User: The target is the molecular chaperone Tir from Fulvivirga, or possibly one domain of it, and the binder is a nanobody.

Target sequence: MDLNAFMQTYAEEIGGEYSEYDSKTSIIIVPLADDRFQTVLGKLKYSPRFDQLSIEFISKVCLYEPKMNLKALLEENANLNHSRFVISDEYIHVEAASFVDSATEEILKEIIQEVANVADEYEYKLTGEDIH

Starting nanobody: QVQLQESGGGLVQAGGSLRLSCAASGYIPSIFRMGWYRQAPGKEREFVAAISKRGRENYADSVKGRFTISRDNAKNTVYLQMNSLKPEDTAVYYCAARVIEDFEVYAYWGQGTQVTVSS

The predicted pose of the binder on its target:
């Protein structure tokens, strides 16, 4: 599978955008409801634990704050199919990974959609705690 | 930092045409989508049309077949050709640019241009 060709074609299919950031990093912009968009980073990464090349999908949720219920986020990880909440560089992210050699287009589409939609949903939930 | 300059609004009779322009300046390479929204008095702002960096066009149902969006990449300018105008098209039309900054999507807005369609 040519991952760059897949991501560019998929971005066009969903009405989003694809951009190559550098040799190992690209961006897919996923359209959401109400004319919103969520950025999903795709990073090529060697996995030393499994001795394989993988692609990671990452979307930023929001800045971490000490008031946030991290236990609830860990519990929510069990409800996700491909992805998980993590804290990196002071931000909460949604991340997933797949091995390049075993990835199918259908699985990558599912991953990209879950990462984008969960990140968007929880940005609202975590930053809009005082809803109304 | 993106700045948007709209032009082309005005008064027109029903059935007439107008062409709106929106020129972008500032940090252009981060713009992936430009478009138009409109807001009539007492109503929420609504999507009208947009065009992506690669030329893909999107339209609201209410304007399909009457409005055409286009882009001149050399001038970083988008145009909205509005034909068969109706009184219900009366609104302030805002240009918007969607940009990627720090791996997030942001919107920059113009100041708006009034379009008035008389019956």
């Amino acid at each position: 599978m040519d991952l760059n060709a897949f991501m560019q074609t998929y971005a066009e299919e969903i009405g989003g955008e694809y951009s190559e950031y550098d040799s190992k990093t690209s961006i897919i912009i996923v359209p959401l409801a109400d004319d919103r968009f969520q950025t999903v980073l795709g990073k090529l990464k060697y996995s030393p634990r499994f001795d394989q090349l993988s692609i990671e999908f990452i979307s930023k949720v929001c800045l971490y704050e000490p008031k946030m219920n991290l236990k609830a986020l860990l519990e929510e990880n069990a409800n996700l199919n491909h992805s998980r909440f993590v804290i990196s560089d002071e931000y909460i992210h949604v991340e997933a990974a797949s091995f390049v050699d075993s990835a199918t287009e259908e699985i990558l589409k599912e991953i990209i959609q879950e990462v984008a939609n969960v990140a968007d949903e929880y940005e609202y939930k975590l930053t809009g705690e005082d809803i109304h | 930092q993106v700045q948007l300059q709209e032009s082309g609004g005005g008064l027109v009779q029903a059935g007439g045409s107008l062409r709106l322009s929106c020129a972008a300046s500032g940090y252009i390479p981060s713009i992936f989508r430009m478009g138009w929204y409109r807001q009539a008095p007492g109503k929420e702002r609504e999507f009208v049309a947009a065009i992506s960096k690669r030329g893909r066009e999107n339209y609201a149902d209410s304007v399909k077949g009457r409005f055409t969006i286009s882009r001149d990449n050399a001038k970083n300018t988008v145009y909205l050709q509005m034909n068969s105008l109706k009184p219900e098209d009366t609104a302030v039309y805002y240009c918007a640019a969607r940009v990627i900054e720090d791996f997030e999507v942001y919107a920059y807005w113009g100041q708006g241009t009034q379009v008035t369609v008389s019956s």

Where is the site?

Advisor: It lies mostly on strands, including target E17, I27, I29, F37, T39 and K60, with D35 and H132 in loops. Numbering runs sequentially along each chain and follows no antibody scheme. All structures and binding outcomes here are computed, and none is measured.

User: Round 1 pairs R33Y in the binder's CDR1 with R98N in CDR3. Both arginines form salt bridges with target D35 and rest against F37, and R98 also hydrogen-bonds to the D35 backbone. What would you expect?

Advisor: Expect weaker binding, likely. The variant has no reliably modelled position, so its contacts are unknown. Removing the positive charges around target D35 is a plausible cause, though neither substitution can be blamed alone.

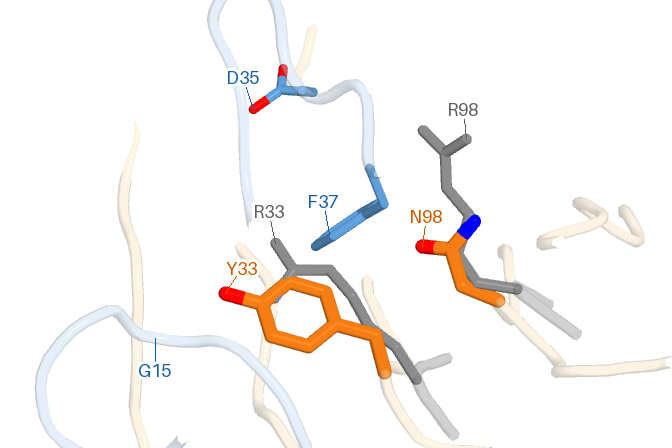
Binder R33Y and R98N near target G15, D35 and F37, with old side chains gray, new ones orange and target residues blue. Throughout, dashed lines are the polar contacts of just the one model drawn; only those that persist from model to model count as bonds in the text.

User: Round 2 makes E104L in CDR3, where the glutamate lies against target K60 and forms a salt bridge with it. Tighter, looser or the same?

Advisor: Tighter, by prediction, so this becomes the current lead. Leucine still touches target K60, although the salt bridge is gone and binder R54 stops packing against target E17. Leucine may fit the hydrocarbon part of the lysine well enough to outweigh the charge pair.

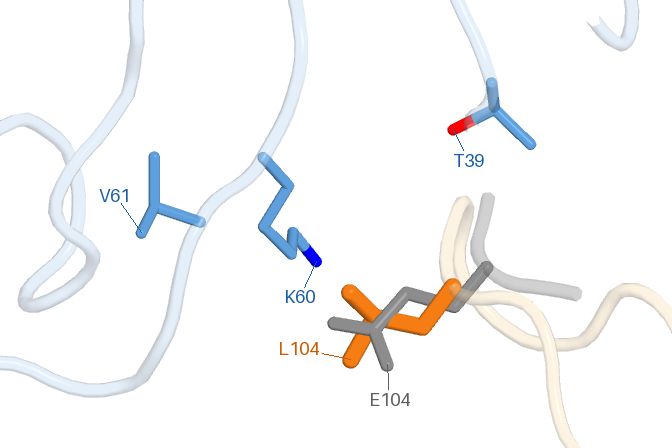
Binder E104L beside target T39, K60 and V61.

User: Round 3 combines R33K and L104W. The arginine contacts target D35 and F37, and the leucine contacts K60. Is this an improvement over the current lead?

Advisor: No, it is a large predicted step backward. No dependable binding geometry emerges. Lysine keeps the charge but lacks arginine's flat, hydrogen-bonding head, and tryptophan may be too bulky beside target K60. Either could be responsible.

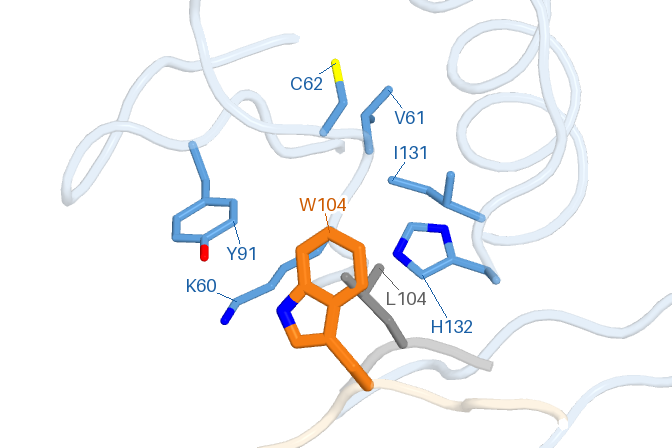
Binder L104W among target K60, V61, Y91 and H132.

User: Round 4 makes S52D and R56Q in CDR2. The serine hydrogen-bonds to target E17, while the arginine pairs with E17, touches G15 and bonds to the G16 backbone. Does this bind more tightly or more loosely?

Advisor: More loosely, as modelled. The aspartate puts a negative charge near target E17, and the glutamine only grazes G15. Exchanging attraction for repulsion at E17 probably contributes.

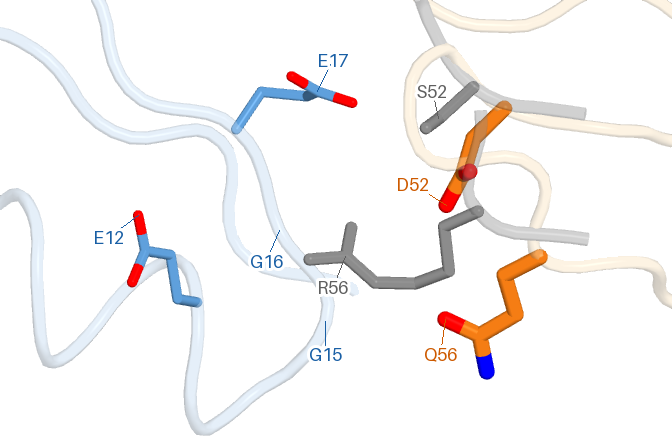
Binder S52D and R56Q near target E12, G15, G16 and E17.

User: Round 5 is L104I, changing the leucine that rests on target K60. What would you expect from it?

Advisor: Expect much weaker binding. The nanobody cannot be placed with confidence, so no contacts explain the drop. Isoleucine is just as large and also hydrophobic, but it branches nearer the backbone, which suggests that shape matters here.

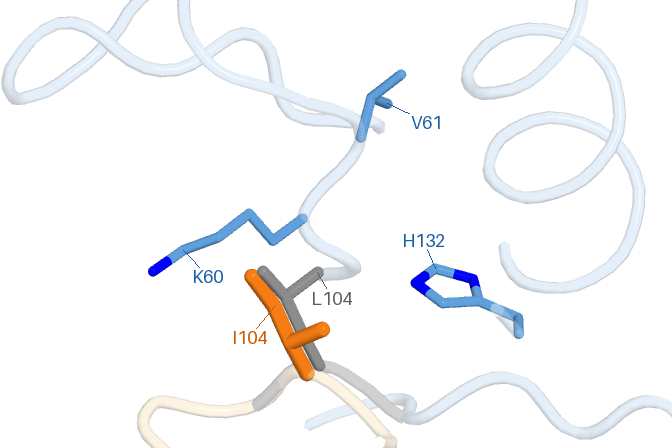
Binder L104I beside target K60, V61 and H132.

User: Round 6 makes A107N in CDR3, where the alanine just brushes target I131 and H132. What is your verdict?

Advisor: Looser, the prediction says, with no trustworthy arrangement to inspect. A larger, polar side chain might be hard to accommodate beside the end of the target chain, but that is a guess.

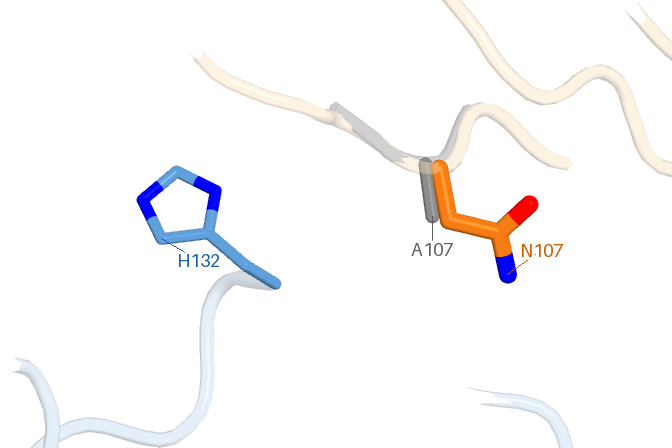
Binder A107N near target H132.

User: Round 7 brings F103L and Y106K in CDR3. The phenylalanine lies against target I27 and L41, with its backbone hydrogen-bonded to T39, and the tyrosine skims I131. Is this an improvement?

Advisor: Yes, a predicted improvement, and both substitutions join the current lead. Leucine keeps the contact with target I27 and the bond to T39 but loses L41, while lysine still only skims I131. These contacts don't explain the gain or show which change supplies it.

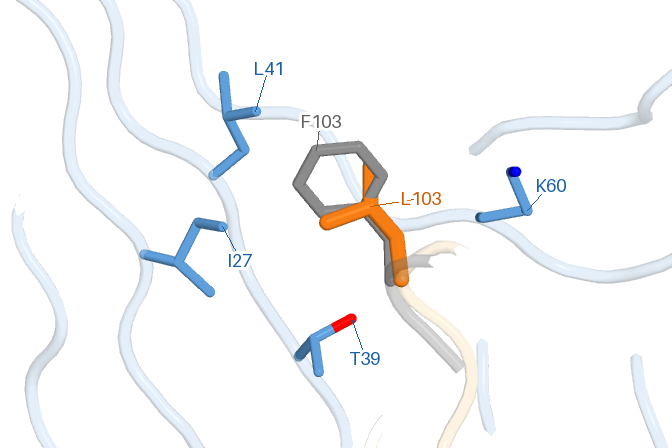
Binder F103L among target I27, T39, L41 and K60.

User: Round 8 is R54S in CDR2. In the current lead, this arginine forms a salt bridge with target E17. Does the variant hold more tightly or more loosely?

Advisor: More tightly, as computed, so R54S is kept. Serine hydrogen-bonds to target E17 instead. A short donor may satisfy that carboxylate without the cost of immobilizing a long, flexible arginine.

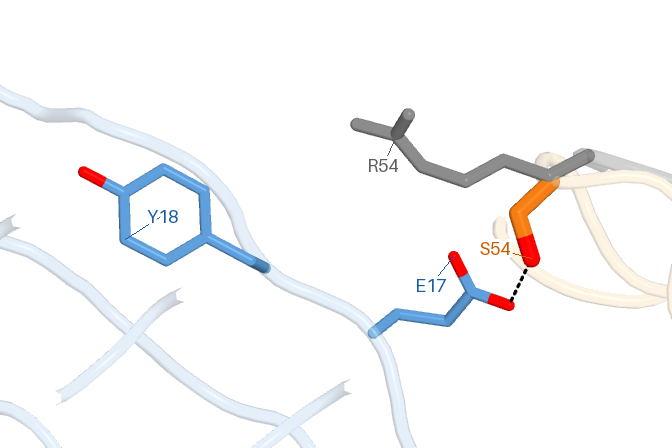
Binder R54S beside target E17 and Y18.

User: Round 9 joins N58E in CDR2 with I100V in CDR3. The asparagine has no lasting contact with the target, and the isoleucine sits on target I29 and T39. What should I expect?

Advisor: Expect stronger binding, probably, and both are carried forward. The glutamate finds no steady partner either, and valine keeps the same neighbors as isoleucine. The smaller side chain may fit more easily, but the contacts reveal no clear cause and neither substitution is tested alone.

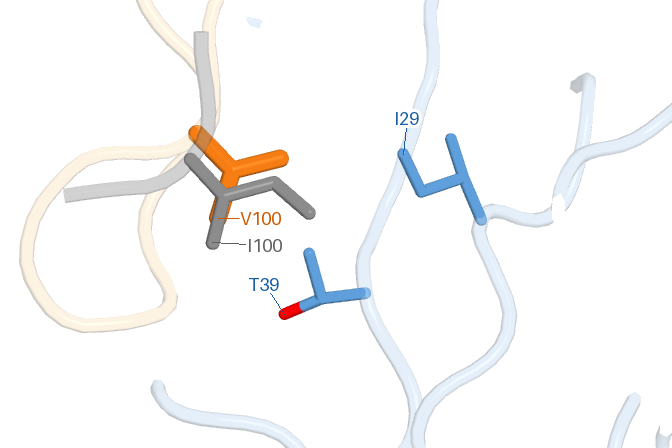
Binder I100V beside target I29 and T39.

User: Round 10 makes R33L alone, replacing an arginine that pairs with target D35 and leans on F37. Tighter, looser or the same?

Advisor: Looser, by prediction. Leucine still reaches target F37 but cannot form the salt bridge with D35. This suggests that hydrophobic contact alone does not replace what arginine provides here.

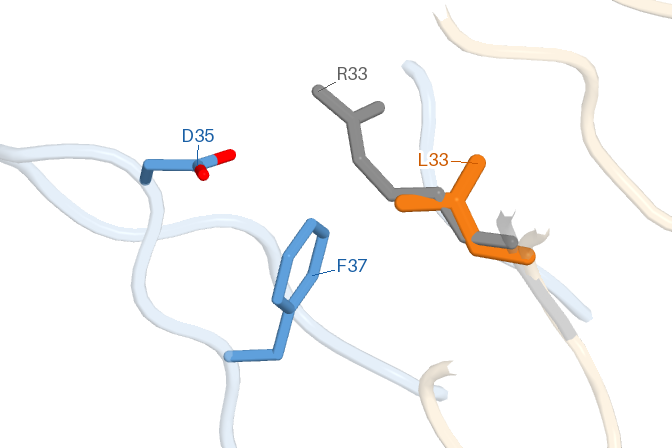
Binder R33L near target D35 and F37.

User: Round 11 combines R98M and V100S. The arginine engages target D35 and F37, and the valine touches I29 and T39. Does this improve on the current lead?

Advisor: No, it is modelled as a step backward. Methionine retains target F37 but loses D35, and serine trades valine's packing for a hydrogen bond to T39. Binder S54 gains a backbone bond to target E17, while binder L103 gains contact with target L41 and loses its backbone bond to T39. The lost charge pair and nonpolar packing probably outweigh the additions.

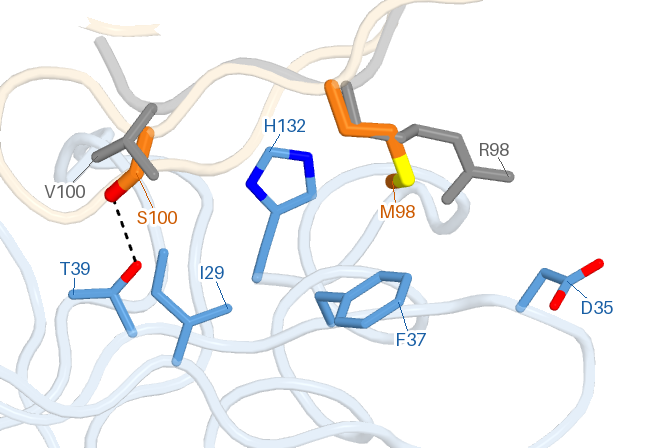
Binder R98M and V100S among target I29, D35, F37 and T39.

User: Round 12 is L104R, at the leucine lying against target K60. Does it bind more tightly or more loosely than the current lead?

Advisor: More loosely, according to the prediction, even though arginine stays against target K60 and adds a salt bridge with E123. Placing a positive charge beside that lysine may cost more than the new pairing returns.

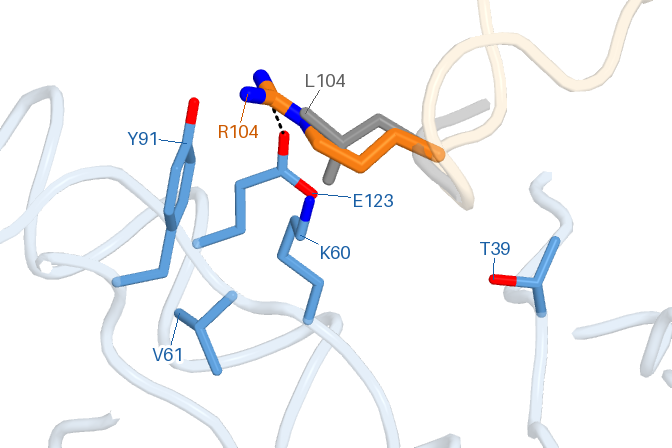
Binder L104R near target K60, V61, Y91 and E123.

User: Round 13 pairs F32Y in CDR1 with R98K. The phenylalanine nestles against target E17, I29 and F37, and the arginine holds D35 and touches F37. What would you expect here?

Advisor: Expect far weaker binding. Lysine preserves the arginine's kinds of contact, but tyrosine keeps only target I29 and F37, and binder V105 loses target Q38. Those modest shifts don't readily explain so large a drop. The added hydroxyl may fit poorly, or lysine may imitate arginine imperfectly.

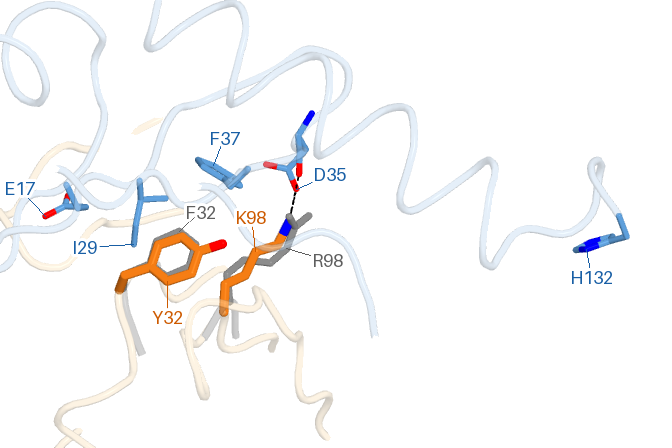
Binder F32Y and R98K among target E17, I29, D35 and F37.

User: Round 14 makes S54T and R98L. The serine hydrogen-bonds to target E17, and the arginine meets F37 plus the side chain and backbone of D35. Your verdict?

Advisor: Looser, as computed. Threonine hardly reaches target E17, leucine keeps only F37, and binder E58 now sits near the like-charged target D35. Poorer pairing with these acidic target residues is the likely reason.

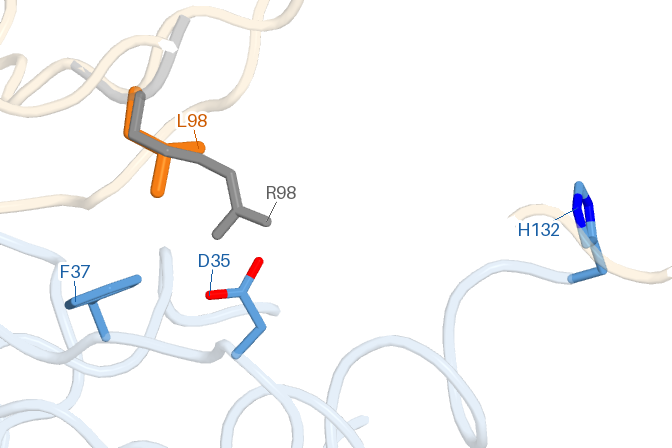
Binder R98L near target D35, F37 and H132.

User: Round 15 is V105D in CDR3, where the valine is tucked against target F37, Q38 and H132. Is it an improvement?

Advisor: No, predicted binding falls sharply. Aspartate retains only target H132. Binder E58 comes near the negative charge of target D35, and binder L103 loses its backbone bond to target T39. Binder S52 and L103 gain packing against target E17 and L41 respectively, but a carboxylate seems a poor replacement for valine's nonpolar surface.

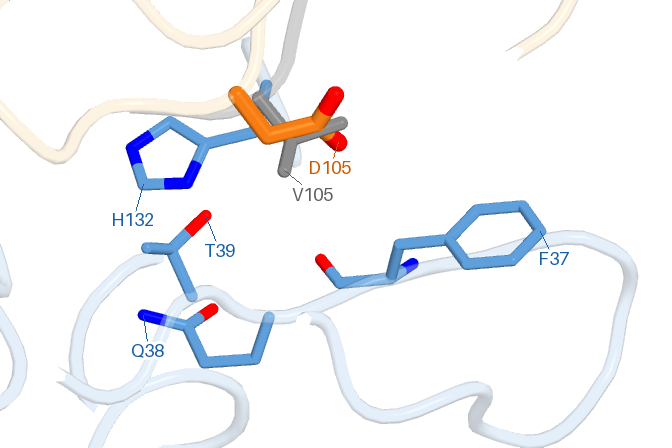
Binder V105D among target F37, Q38, T39 and H132.

User: Round 16 combines R33Y with D102F in CDR3. The arginine contacts target D35 and F37, while the aspartate holds K60 through a salt bridge and a backbone hydrogen bond. Does this bind more tightly or more loosely?

Advisor: Much more loosely, in the prediction. Tyrosine makes no persistent contact, phenylalanine keeps only the backbone bond, and binder R56 loses its hydrogen bond to the backbone of target G15. Breaking charge pairs at both target D35 and K60 plausibly accounts for the loss.

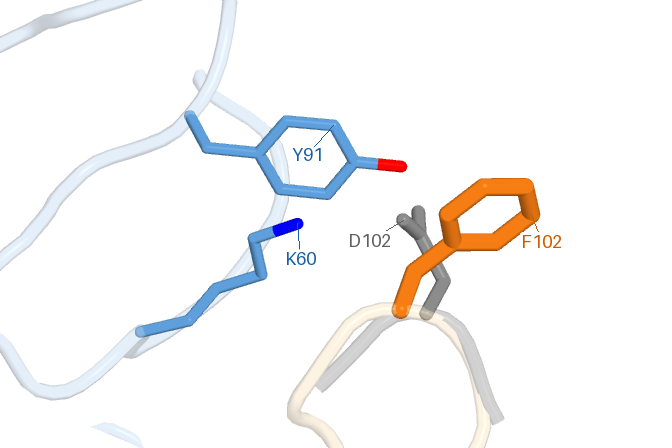
Binder D102F beside target K60 and Y91.

User: Which design comes out best overall?

Advisor: The lead from round 9, carrying R54S, N58E, I100V, F103L, E104L and Y106K. It is predicted to bind far better than the starting nanobody, and its interface is modelled with confidence.

Final sequence: QVQLQESGGGLVQAGGSLRLSCAASGYIPSIFRMGWYRQAPGKEREFVAAISKSGREEYADSVKGRFTISRDNAKNTVYLQMNSLKPEDTAVYYCAARVVEDLLVKAYWGQGTQVTVSS

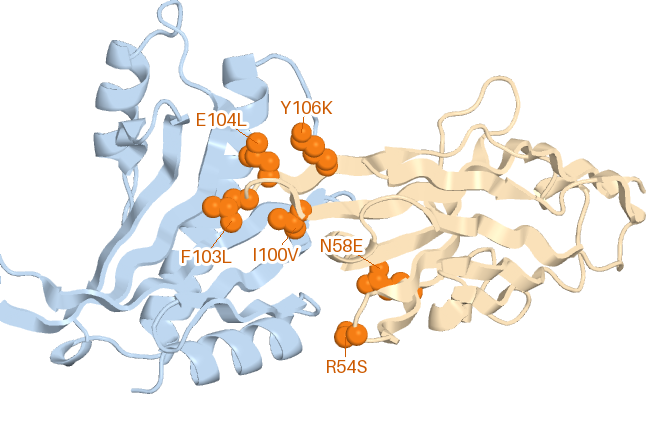
The whole final complex, with the target pale blue, the binder pale orange and side chains that differ from the start as orange spheres.

User: What does this target want from a binder?

Advisor: The predictions favor nonpolar side chains on the target's strands, supported by well-placed polar partners. Binder F32, V100, L103 and V105 together cover target I27, I29, F37 and their neighbors. At binder position 104, leucine suits target K60 better than glutamate, isoleucine or arginine does.

They also favor arginines at binder positions 33 and 98, which pair with target D35 while lying against F37, with framework Y37 of the binder also hydrogen-bonding to D35. Binder S52 and S54 offer small hydroxyls to target E17, binder R56 bonds to the backbone of target G15, and binder D102 pairs with target K60. Several of these preferences, including those at positions 32, 98 and 102, rest on paired substitutions and are less certain.

The predictions argue against stripping positive partners from target D35, placing an acid beside target E17 or at binder position 105, and enlarging binder A107 to asparagine. Even conservative swaps need care, since L104I alone brings a large predicted loss.